# Mutating a minibinder against an archaeal DUF19 protein

The target, a DUF19 domain-containing protein from a Candidatus Diapherotrites archaeon (possibly one domain of it): MLQTQSYAYCEAMDNYDDQDACYRGLNLAACDLLPKDKVSFADVTQEDCYFAVARTREDASLCGKMKEGDGCYDRMAFELMDESLCDKIKDASEWRSLRGSCYIALAAAKKDFGLCTRAGFPEEKLRWGEFLFKKSSCYGLLVHDADTCRGLKEVVEQEACLAGLVPSTRDVSLCEGLTNAEIRDFCFLVCLDCK

The 89-residue starting minibinder: MKELIKVFVRFLEAFEEESAKLKAETDNPELRFFMEYALTVYFFEAAAKFLSIKKDPGKDPEEAAREFEKIMEEMAEDFYDEILRRFRI

Folding the sequences together gives this model.
Amino acid sequence: MLQTQSYAYCEAMDNYDDQDACYRGLNLAACDLLPKDKVSFADVTQEDCYFAVARTREDASLCGKMKEGDGCYDRMAFELMDESLCDKIKDASEWRSLRGSCYIALAAAKKDFGLCTRAGFPEEKLRWGEFLFKKSSCYGLLVHDADTCRGLKEVVEQEACLAGLVPSTRDVSLCEGLTNAEIRDFCFLVCLDCK
Amino acid sequence: MKELIKVFVRFLEAFEEESAKLKAETDNPELRFFMEYALTVYFFEAAAKFLSIKKDPGKDPEEAAREFEKIMEEMAEDFYDEILRRFRI
Repeated sequence: MLQTQSYAYCEAMDNYDDQDACYRGLNLAACDLLPKDKVSFADVTQEDCYFAVARTREDASLCGKMKEGDGCYDRMAFELMDESLCDKIKDASEWRSLRGSCYIALAAAKKDFGLCTRAGFPEEKLRWGEFLFKKSSCYGLLVHDADTCRGLKEVVEQEACLAGLVPSTRDVSLCEGLTNAEIRDFCFLVCLDCK
Repeated sequence: MKELIKVFVRFLEAFEEESAKLKAETDNPELRFFMEYALTVYFFEAAAKFLSIKKDPGKDPEEAAREFEKIMEEMAEDFYDEILRRFRI
């Protein structure tokens, strides 16, 4: 009872400085009484509470006290600009692409396409083919010339990167030299209306 | 198979139209970053999901088209939630 009211009490405060001071002082047991998932859009969850405390105490390790702390780690990674926290995401739930999305968000925020190598893995089958196309989206956000793609260490990274350039360059010739069949199919699909 | 391609073409056209509107309305640098990130990731993941459905040889094309549209709606909601988790808005 008290722990749930304590979180709701912090949320009701009039200004952010008072809210943050309130969150910083919460007992984490108050978080455990909140639901794990939203029923309505306005609902607050255990993840919201753990993140509020972890952020205001500047302590990402508090996410590890959750049974399912992946979302907490994802939010803390972005809050602290620390991609090593993405490695703590286990993807044990049906949202198993969260680790890759964590790396993409950090790559974009830091403007560091080197992090795109961690957005997915070439040999893993992803639900609905997410693995390779997450890499292409990461590179597509950050790389704007083919020579940069061709300078990458691994061929699969080079080809994911080249396919990622297609939406902005509209250059179908980038697809024509690709050797990975899945990347090549993706490249031509996103270039259906290219000339 | 042709029906499924038409569904993706309709998605592409709607996506390009909405992207152009959102970009024209955005002059806040943080919101623009959020928009560029969201639009790029969403588009690439939609293409990936389309290819995954397309590669299932036993699926009825009309059922596959309905499945893609349903997945796209659910994915947009999930993606919005992921973005909100990262941005305090």

The site was mostly helical. The binder's second helix lay along a largely nonpolar stretch of the target that included Ile104, Phe133, Leu141, Phe186 and Leu189, while its third helix reached a charged patch around the target's Glu47, Asp74 and Arg75. Every structure and binding verdict here came from computation, and none from measurement.

## 1. F8I

Predicted binding after F8I was weaker than for the incumbent, here the starting design. Phe8, in the binder's first helix, had rested against the target's Leu189, and the mutant could not be placed on the target with confidence. Isoleucine is also hydrophobic, but shorter and branched near the backbone, so it may have lacked the reach.

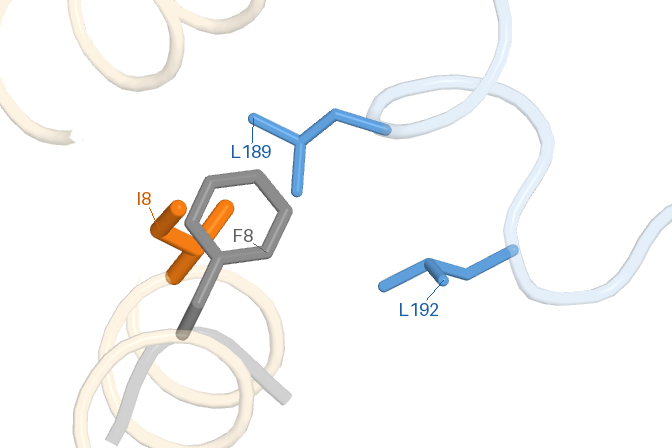
F8I laid onto the earlier design's pose near the target's Leu189 and Leu192, with the old side chain gray, the new one orange and target residues blue. Throughout, dashed lines are the polar contacts of just the one model drawn; the text counts only contacts that most of the models share.

## 2. T40E+F44H+K49V

With T40E+F44H+K49V in place, the binder was predicted to hold the target more loosely. In the second helix, Thr40 had touched the target's Leu141, Phe44 had sat in a pocket of Ser136, Ser137, Gly164, Pro167 and Phe186, and Lys49 had met Trp128 and paired with Glu130. No reliable pose emerged. Added polarity at nonpolar contacts or the missing salt bridge could each have been responsible.

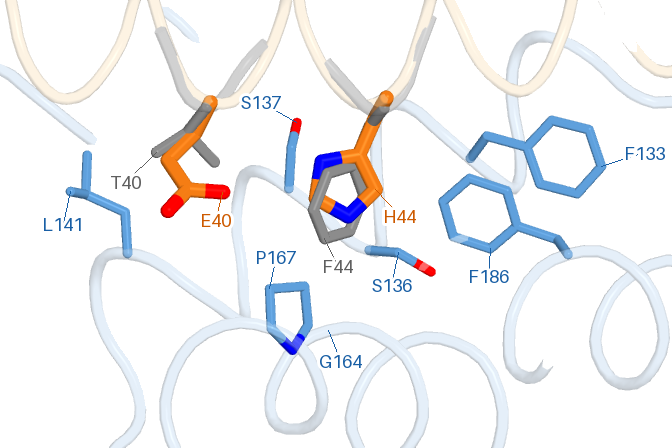
F44H and T40E with the target's Ser137, Leu141, Pro167 and Phe186.

## 3. E45Q+R85L

The binder carrying E45Q+R85L underperformed the incumbent in predicted binding. Its Glu45 had formed a salt bridge with the target's Lys134, and its Arg85, in the third helix, had bridged to Glu47 and Asp74. Both replacements were neutral, so lost charge pairing was a plausible cause, though the pose was too uncertain to check.

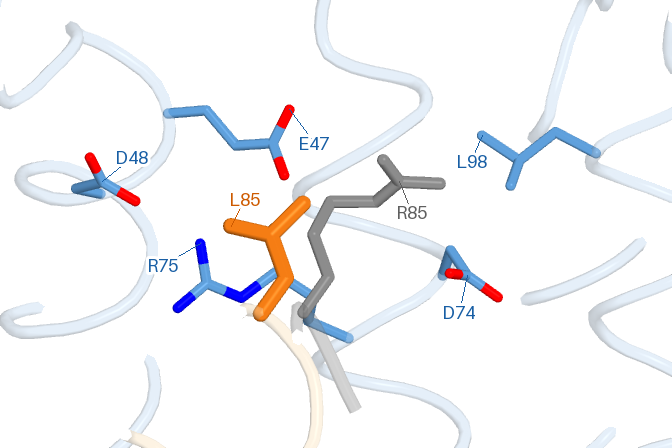
R85L with the target's Glu47, Asp48, Asp74 and Arg75.

## 4. L12R+F44S

The L12R+F44S mutant lost predicted affinity. The binder's Leu12, in the first helix, had only grazed the target's Asp193, whereas Phe44 had been well enclosed. Serine would leave most of that pocket empty, making it the likelier culprit, but the mutations came together and gave no trustworthy complex.

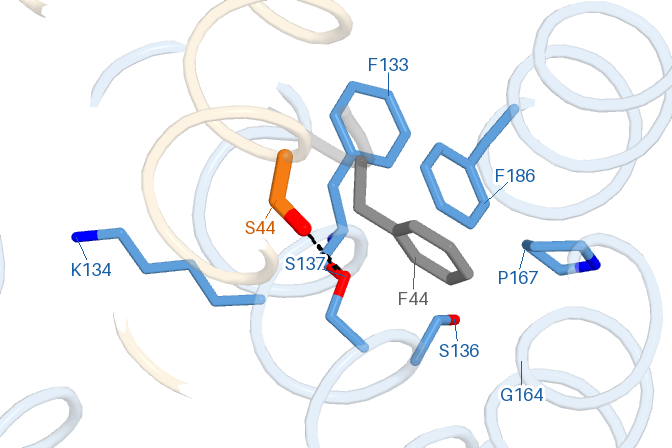
F44S with the target's Ser136, Ser137, Gly164, Pro167 and Phe186.

## 5. F33K+K49V+F50L

In terms of predicted binding, F33K+K49V+F50L was impaired. Along the second helix, Phe33 had covered the target's Ala108 and Ala109, Lys49 had paired with Glu130, and Phe50 had leaned on Leu189. The mutant gave up two aromatic rings and that charge pair at once, and its placement was too doubtful to say which mattered.

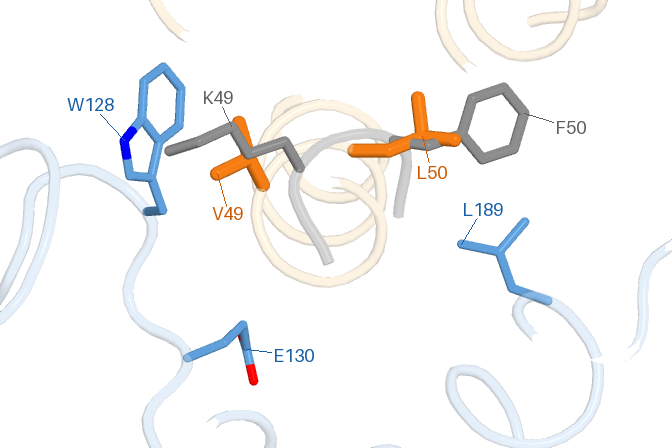
K49V and F50L with the target's Trp128, Glu130 and Leu189.

## 6. E45S+L84F+R88I

Computed binding after E45S+L84F+R88I was far weaker. The binder's Glu45 had paired with the target's Lys134, Leu84 had touched Phe41, and Arg88, in the tail, had lain against the like-charged Arg55. No dependable pose was found. Any relief from that repulsion was apparently outweighed, perhaps by the lost salt bridge or the extra bulk at 84.

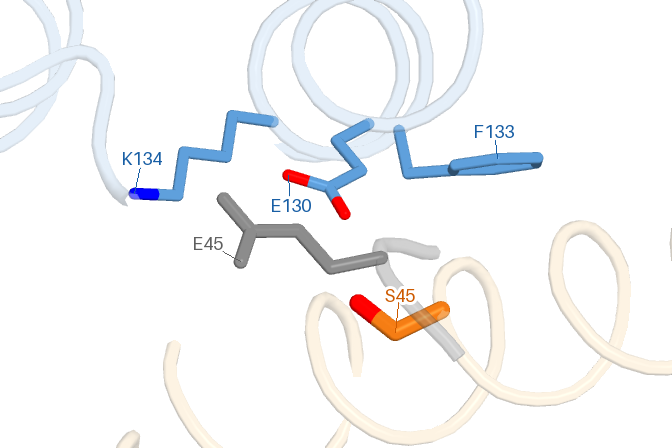
E45S with the target's Glu130, Phe133 and Lys134.

## 7. F44W

With F44W alone, the binder was expected to grip the target more loosely. Phenylalanine had fitted between the target's Gly164, Pro167, Phe186 and two serines, but the tryptophan mutant never settled convincingly on the site. Since both side chains are aromatic, I read this as a pocket with little room for a larger ring system.

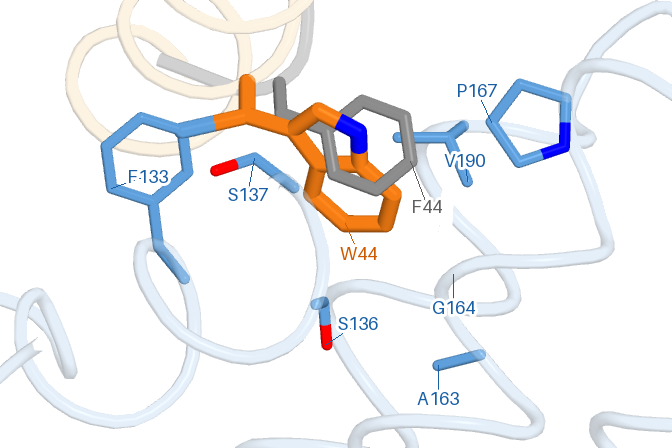
F44W with the target's Ser136, Ser137, Ala163, Gly164 and Pro167.

## 8. A47L+I71A+R86L

The binder carrying A47L+I71A+R86L fell far behind the incumbent in predicted binding. Its Ala47 had sat against the target's Phe186, Ile71 against Trp128, and Arg86 against Phe78 and Ala105, with a salt bridge to Asp74. Crowding at 47, a gap at 71 and lost charge at 86 were all candidates, with no credible pose to separate them.

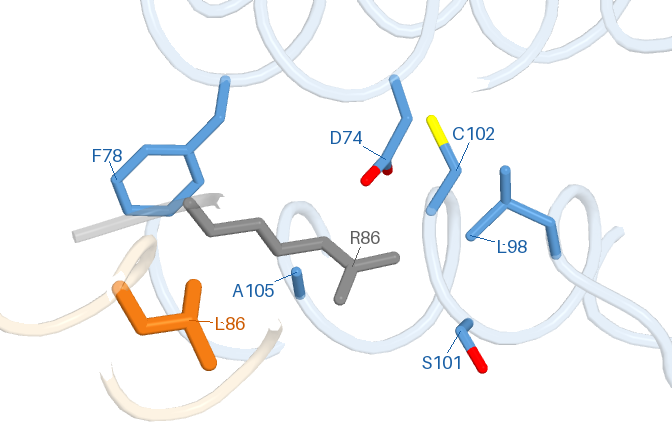
R86L with the target's Asp74, Phe78, Leu98 and Ala105.

## 9. F8I+A47E

The F8I+A47E mutant lost a great deal of predicted affinity. The original side chains had met the target's Leu189 and Phe186 respectively, and the new complex was again unresolved. F8I alone had cost less, which suggested that glutamate added to the damage, probably by forcing a larger, charged group against a nonpolar ring.

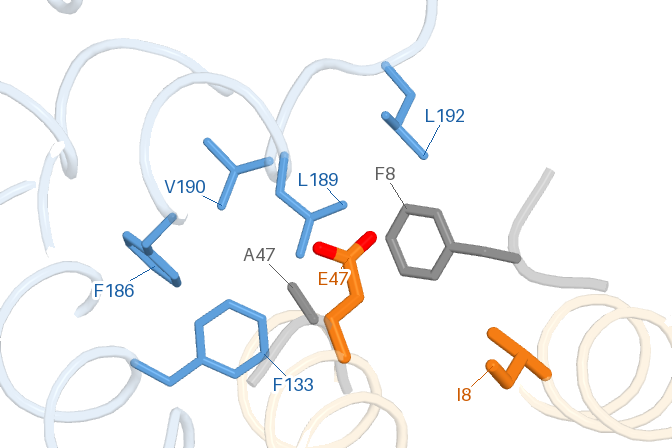
A47E and F8I with the target's Phe186, Leu189 and Leu192.

## 10. F8W

As far as predicted binding went, F8W was an improvement, and it became the incumbent. Trp8 kept phenylalanine's contact with the target's Leu189 and added a hydrogen bond to that residue's backbone. Alongside F8I, this suggested that the position rewarded a broad ring with reach. Farther off, the binder's Tyr37 met the target's Leu141 and Arg88 paired with Glu79, so the gain may not have been purely local.

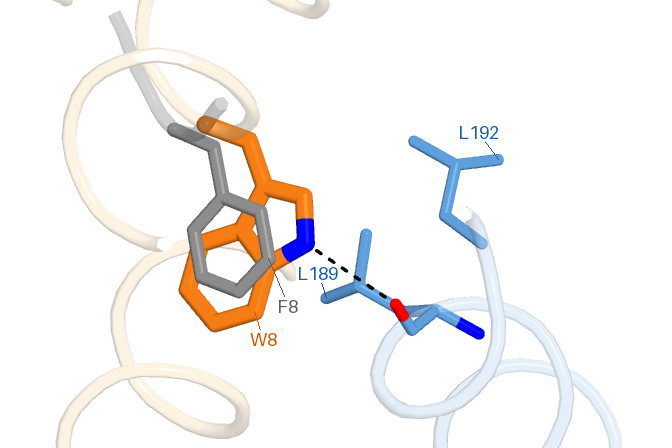
F8W with the target's Leu189 and Leu192.

## 11. E30K+Y37I+D78E

Predicted binding after E30K+Y37I+D78E was stronger, and all three mutations were carried forward. The binder's Glu30, early in the second helix, had made no steady contact, but lysine lay against the target's Phe78 and formed a salt bridge with Glu79. Ile37 kept tyrosine's contacts with the target's Ile104, Ala105 and Leu141 while giving up a hydrogen bond to the Ser101 backbone.

In the third helix, Asp78 had only brushed the target's Trp95 and Arg96, whereas the longer glutamate hydrogen-bonded to Ser93. The binder's Phe34 also gained contacts with the target's Asp74, Arg75 and Ala105, while Tyr80 and Leu84 left Phe41. The interface seemed to have resettled, and no single mutation could be credited.

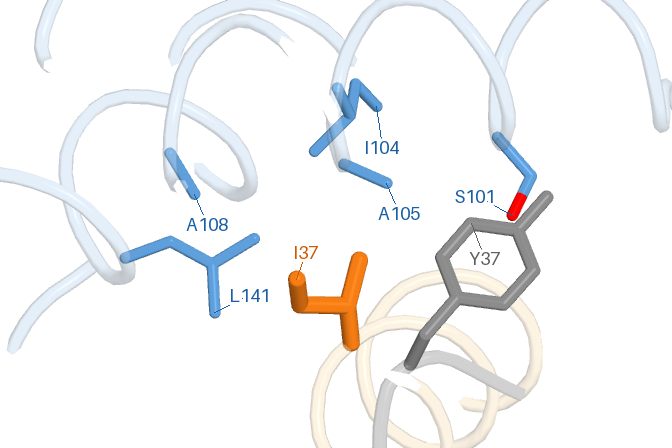
Y37I, with the old binder laid onto the new pose, near the target's Ile104, Ala105 and Leu141.

## 12. E16Q+V41S

Once E16Q+V41S was introduced, the modelled binder held the target more loosely. In the first helix, Gln16 replaced a repulsion with the target's Asp193 by a hydrogen bond. In the second, Val41 had nestled against the target's Ser101 and Ile104, whereas serine hydrogen-bonded to Lys134, and neighboring Thr40 lost touch with Leu141. The new polar bonds presumably did not repay the lost nonpolar packing.

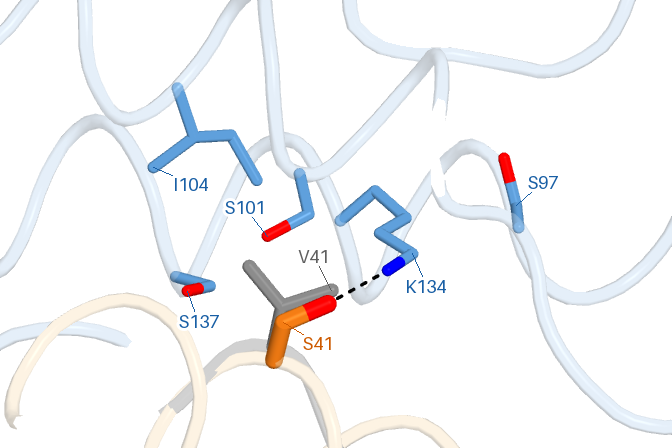
V41S with the target's Ser101, Ile104 and Lys134.

## 13. F43Y+E82T

The binder carrying F43Y+E82T outperformed the incumbent in predicted binding and took its place. Tyr43 retained the ring's contacts with the target's Pro167 and Val190 and added a hydrogen bond to the Val190 backbone. Thr82, in the third helix, stayed against the target's Leu98 and exchanged glutamate's salt bridge with Arg96 for a hydrogen bond.

Nearby, the binder's Arg85 paired with the target's Asp48, and Arg86 moved from Asp74 toward Glue47's side of the patch. Either mutation, or this rearrangement, could have supplied the gain.

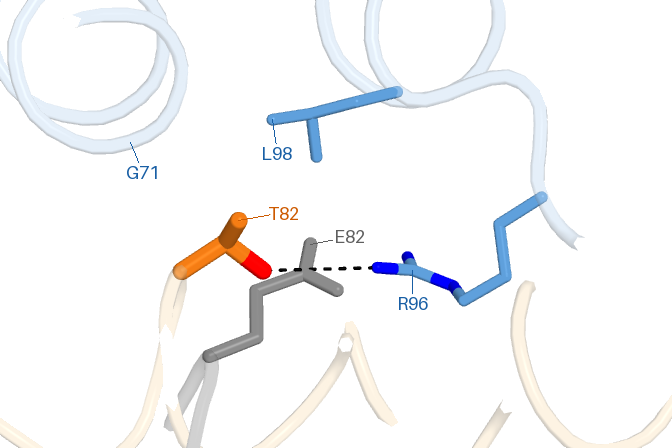
E82T with the target's Gly71, Arg96 and Leu98.

## 14. F44H

The F44H mutant lost predicted affinity by a wide margin. Histidine still touched the target's Ser137, Pro167 and Phe186, and even hydrogen-bonded to Ser137, but it lost phenylalanine's contacts with Ser136 and Gly164. The binder's Leu51 and Lys55 also came away from the target's Trp128. Taken with the serine and tryptophan mutants, this pointed to a pocket that needed a nonpolar ring of just the right size.

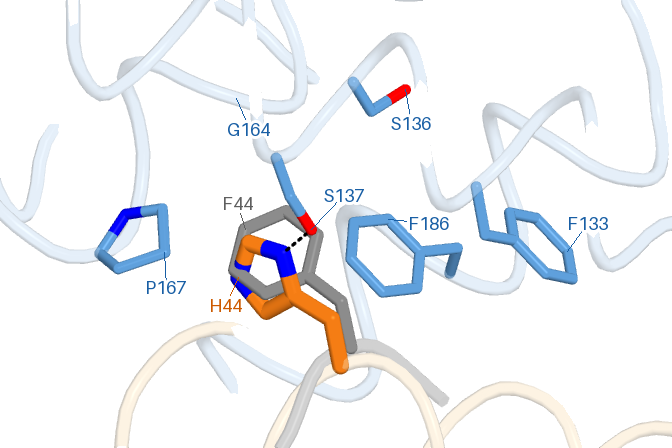
F44H with the target's Ser136, Ser137, Gly164, Pro167 and Phe186.

## 15. I5K+K55Y+R86S

Binding-wise, I5K+K55Y+R86S was predicted to be severely impaired. The binder's Ile5 had only skimmed the target's Leu192, and lysine made no lasting contact. Tyr55 stayed against the target's Trp128 and added a hydrogen bond to Asp185. Arg86 had touched the target's Phe51 and formed salt bridges with Glu47 and Asp48, but Ser86 managed only a backbone hydrogen bond with Arg75.

The binder's Phe87 and Ile89 also lost their backbone hydrogen bonds to the target. Removing the arginine probably loosened this whole end, although that mutation was never tested alone.

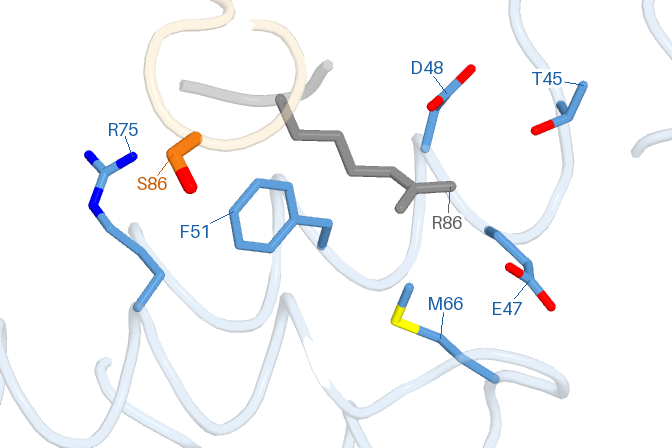
R86S with the target's Glu47, Asp48, Phe51 and Arg75.

## The resulting design

The best design overall carried F8W+E30K+Y37I+F43Y+D78E+E82T. It had a confidently modelled interface and was predicted to bind far better than the start.

Its sequence: MKELIKVWVRFLEAFEEESAKLKAETDNPKLRFFMEIALTVYYFEAAAKFLSIKKDPGKDPEEAAREFEKIMEEMAEEFYDTILRRFRI

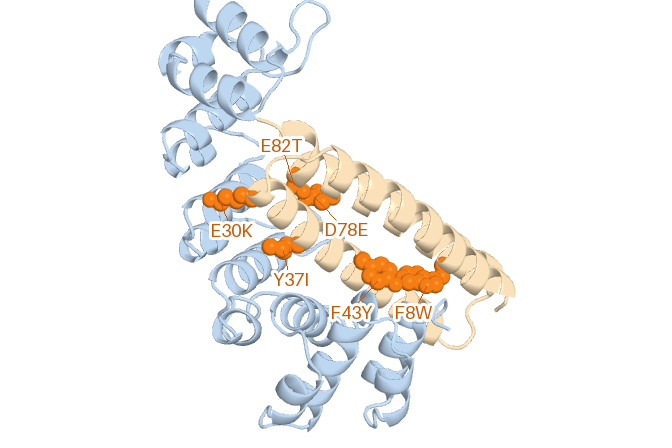
The whole final complex, with the target pale blue, the binder pale orange and side chains that differ from the start as orange spheres.

## What this target wants

The predictions favored a nonpolar second helix anchored by the binder's Phe44, in the pocket by the target's Gly164, Pro167 and Phe186. Around it, they favored a small residue at binder position 47, hydrophobic side chains at 37 and 41 near the target's Ile104, and tryptophan at 8 against Leu189. Tyrosine at 43, able to reach the target's backbone, also appeared in an improved mutant.

Around that core, the favored designs matched charges: binder Lys30 near the target's Glu79, Glu45 with Lys134 and Arg96, Lys49 with Glu130, and Arg85 and Arg86 at the acidic Glu47 and Asp48. This evidence was softer, since those positions only changed in combinations.

The predictions argued against resizing Phe44 or making it polar, shrinking position 8, putting charge at 47, stripping those charge pairs, and trading snug nonpolar contacts for a hydrogen bond.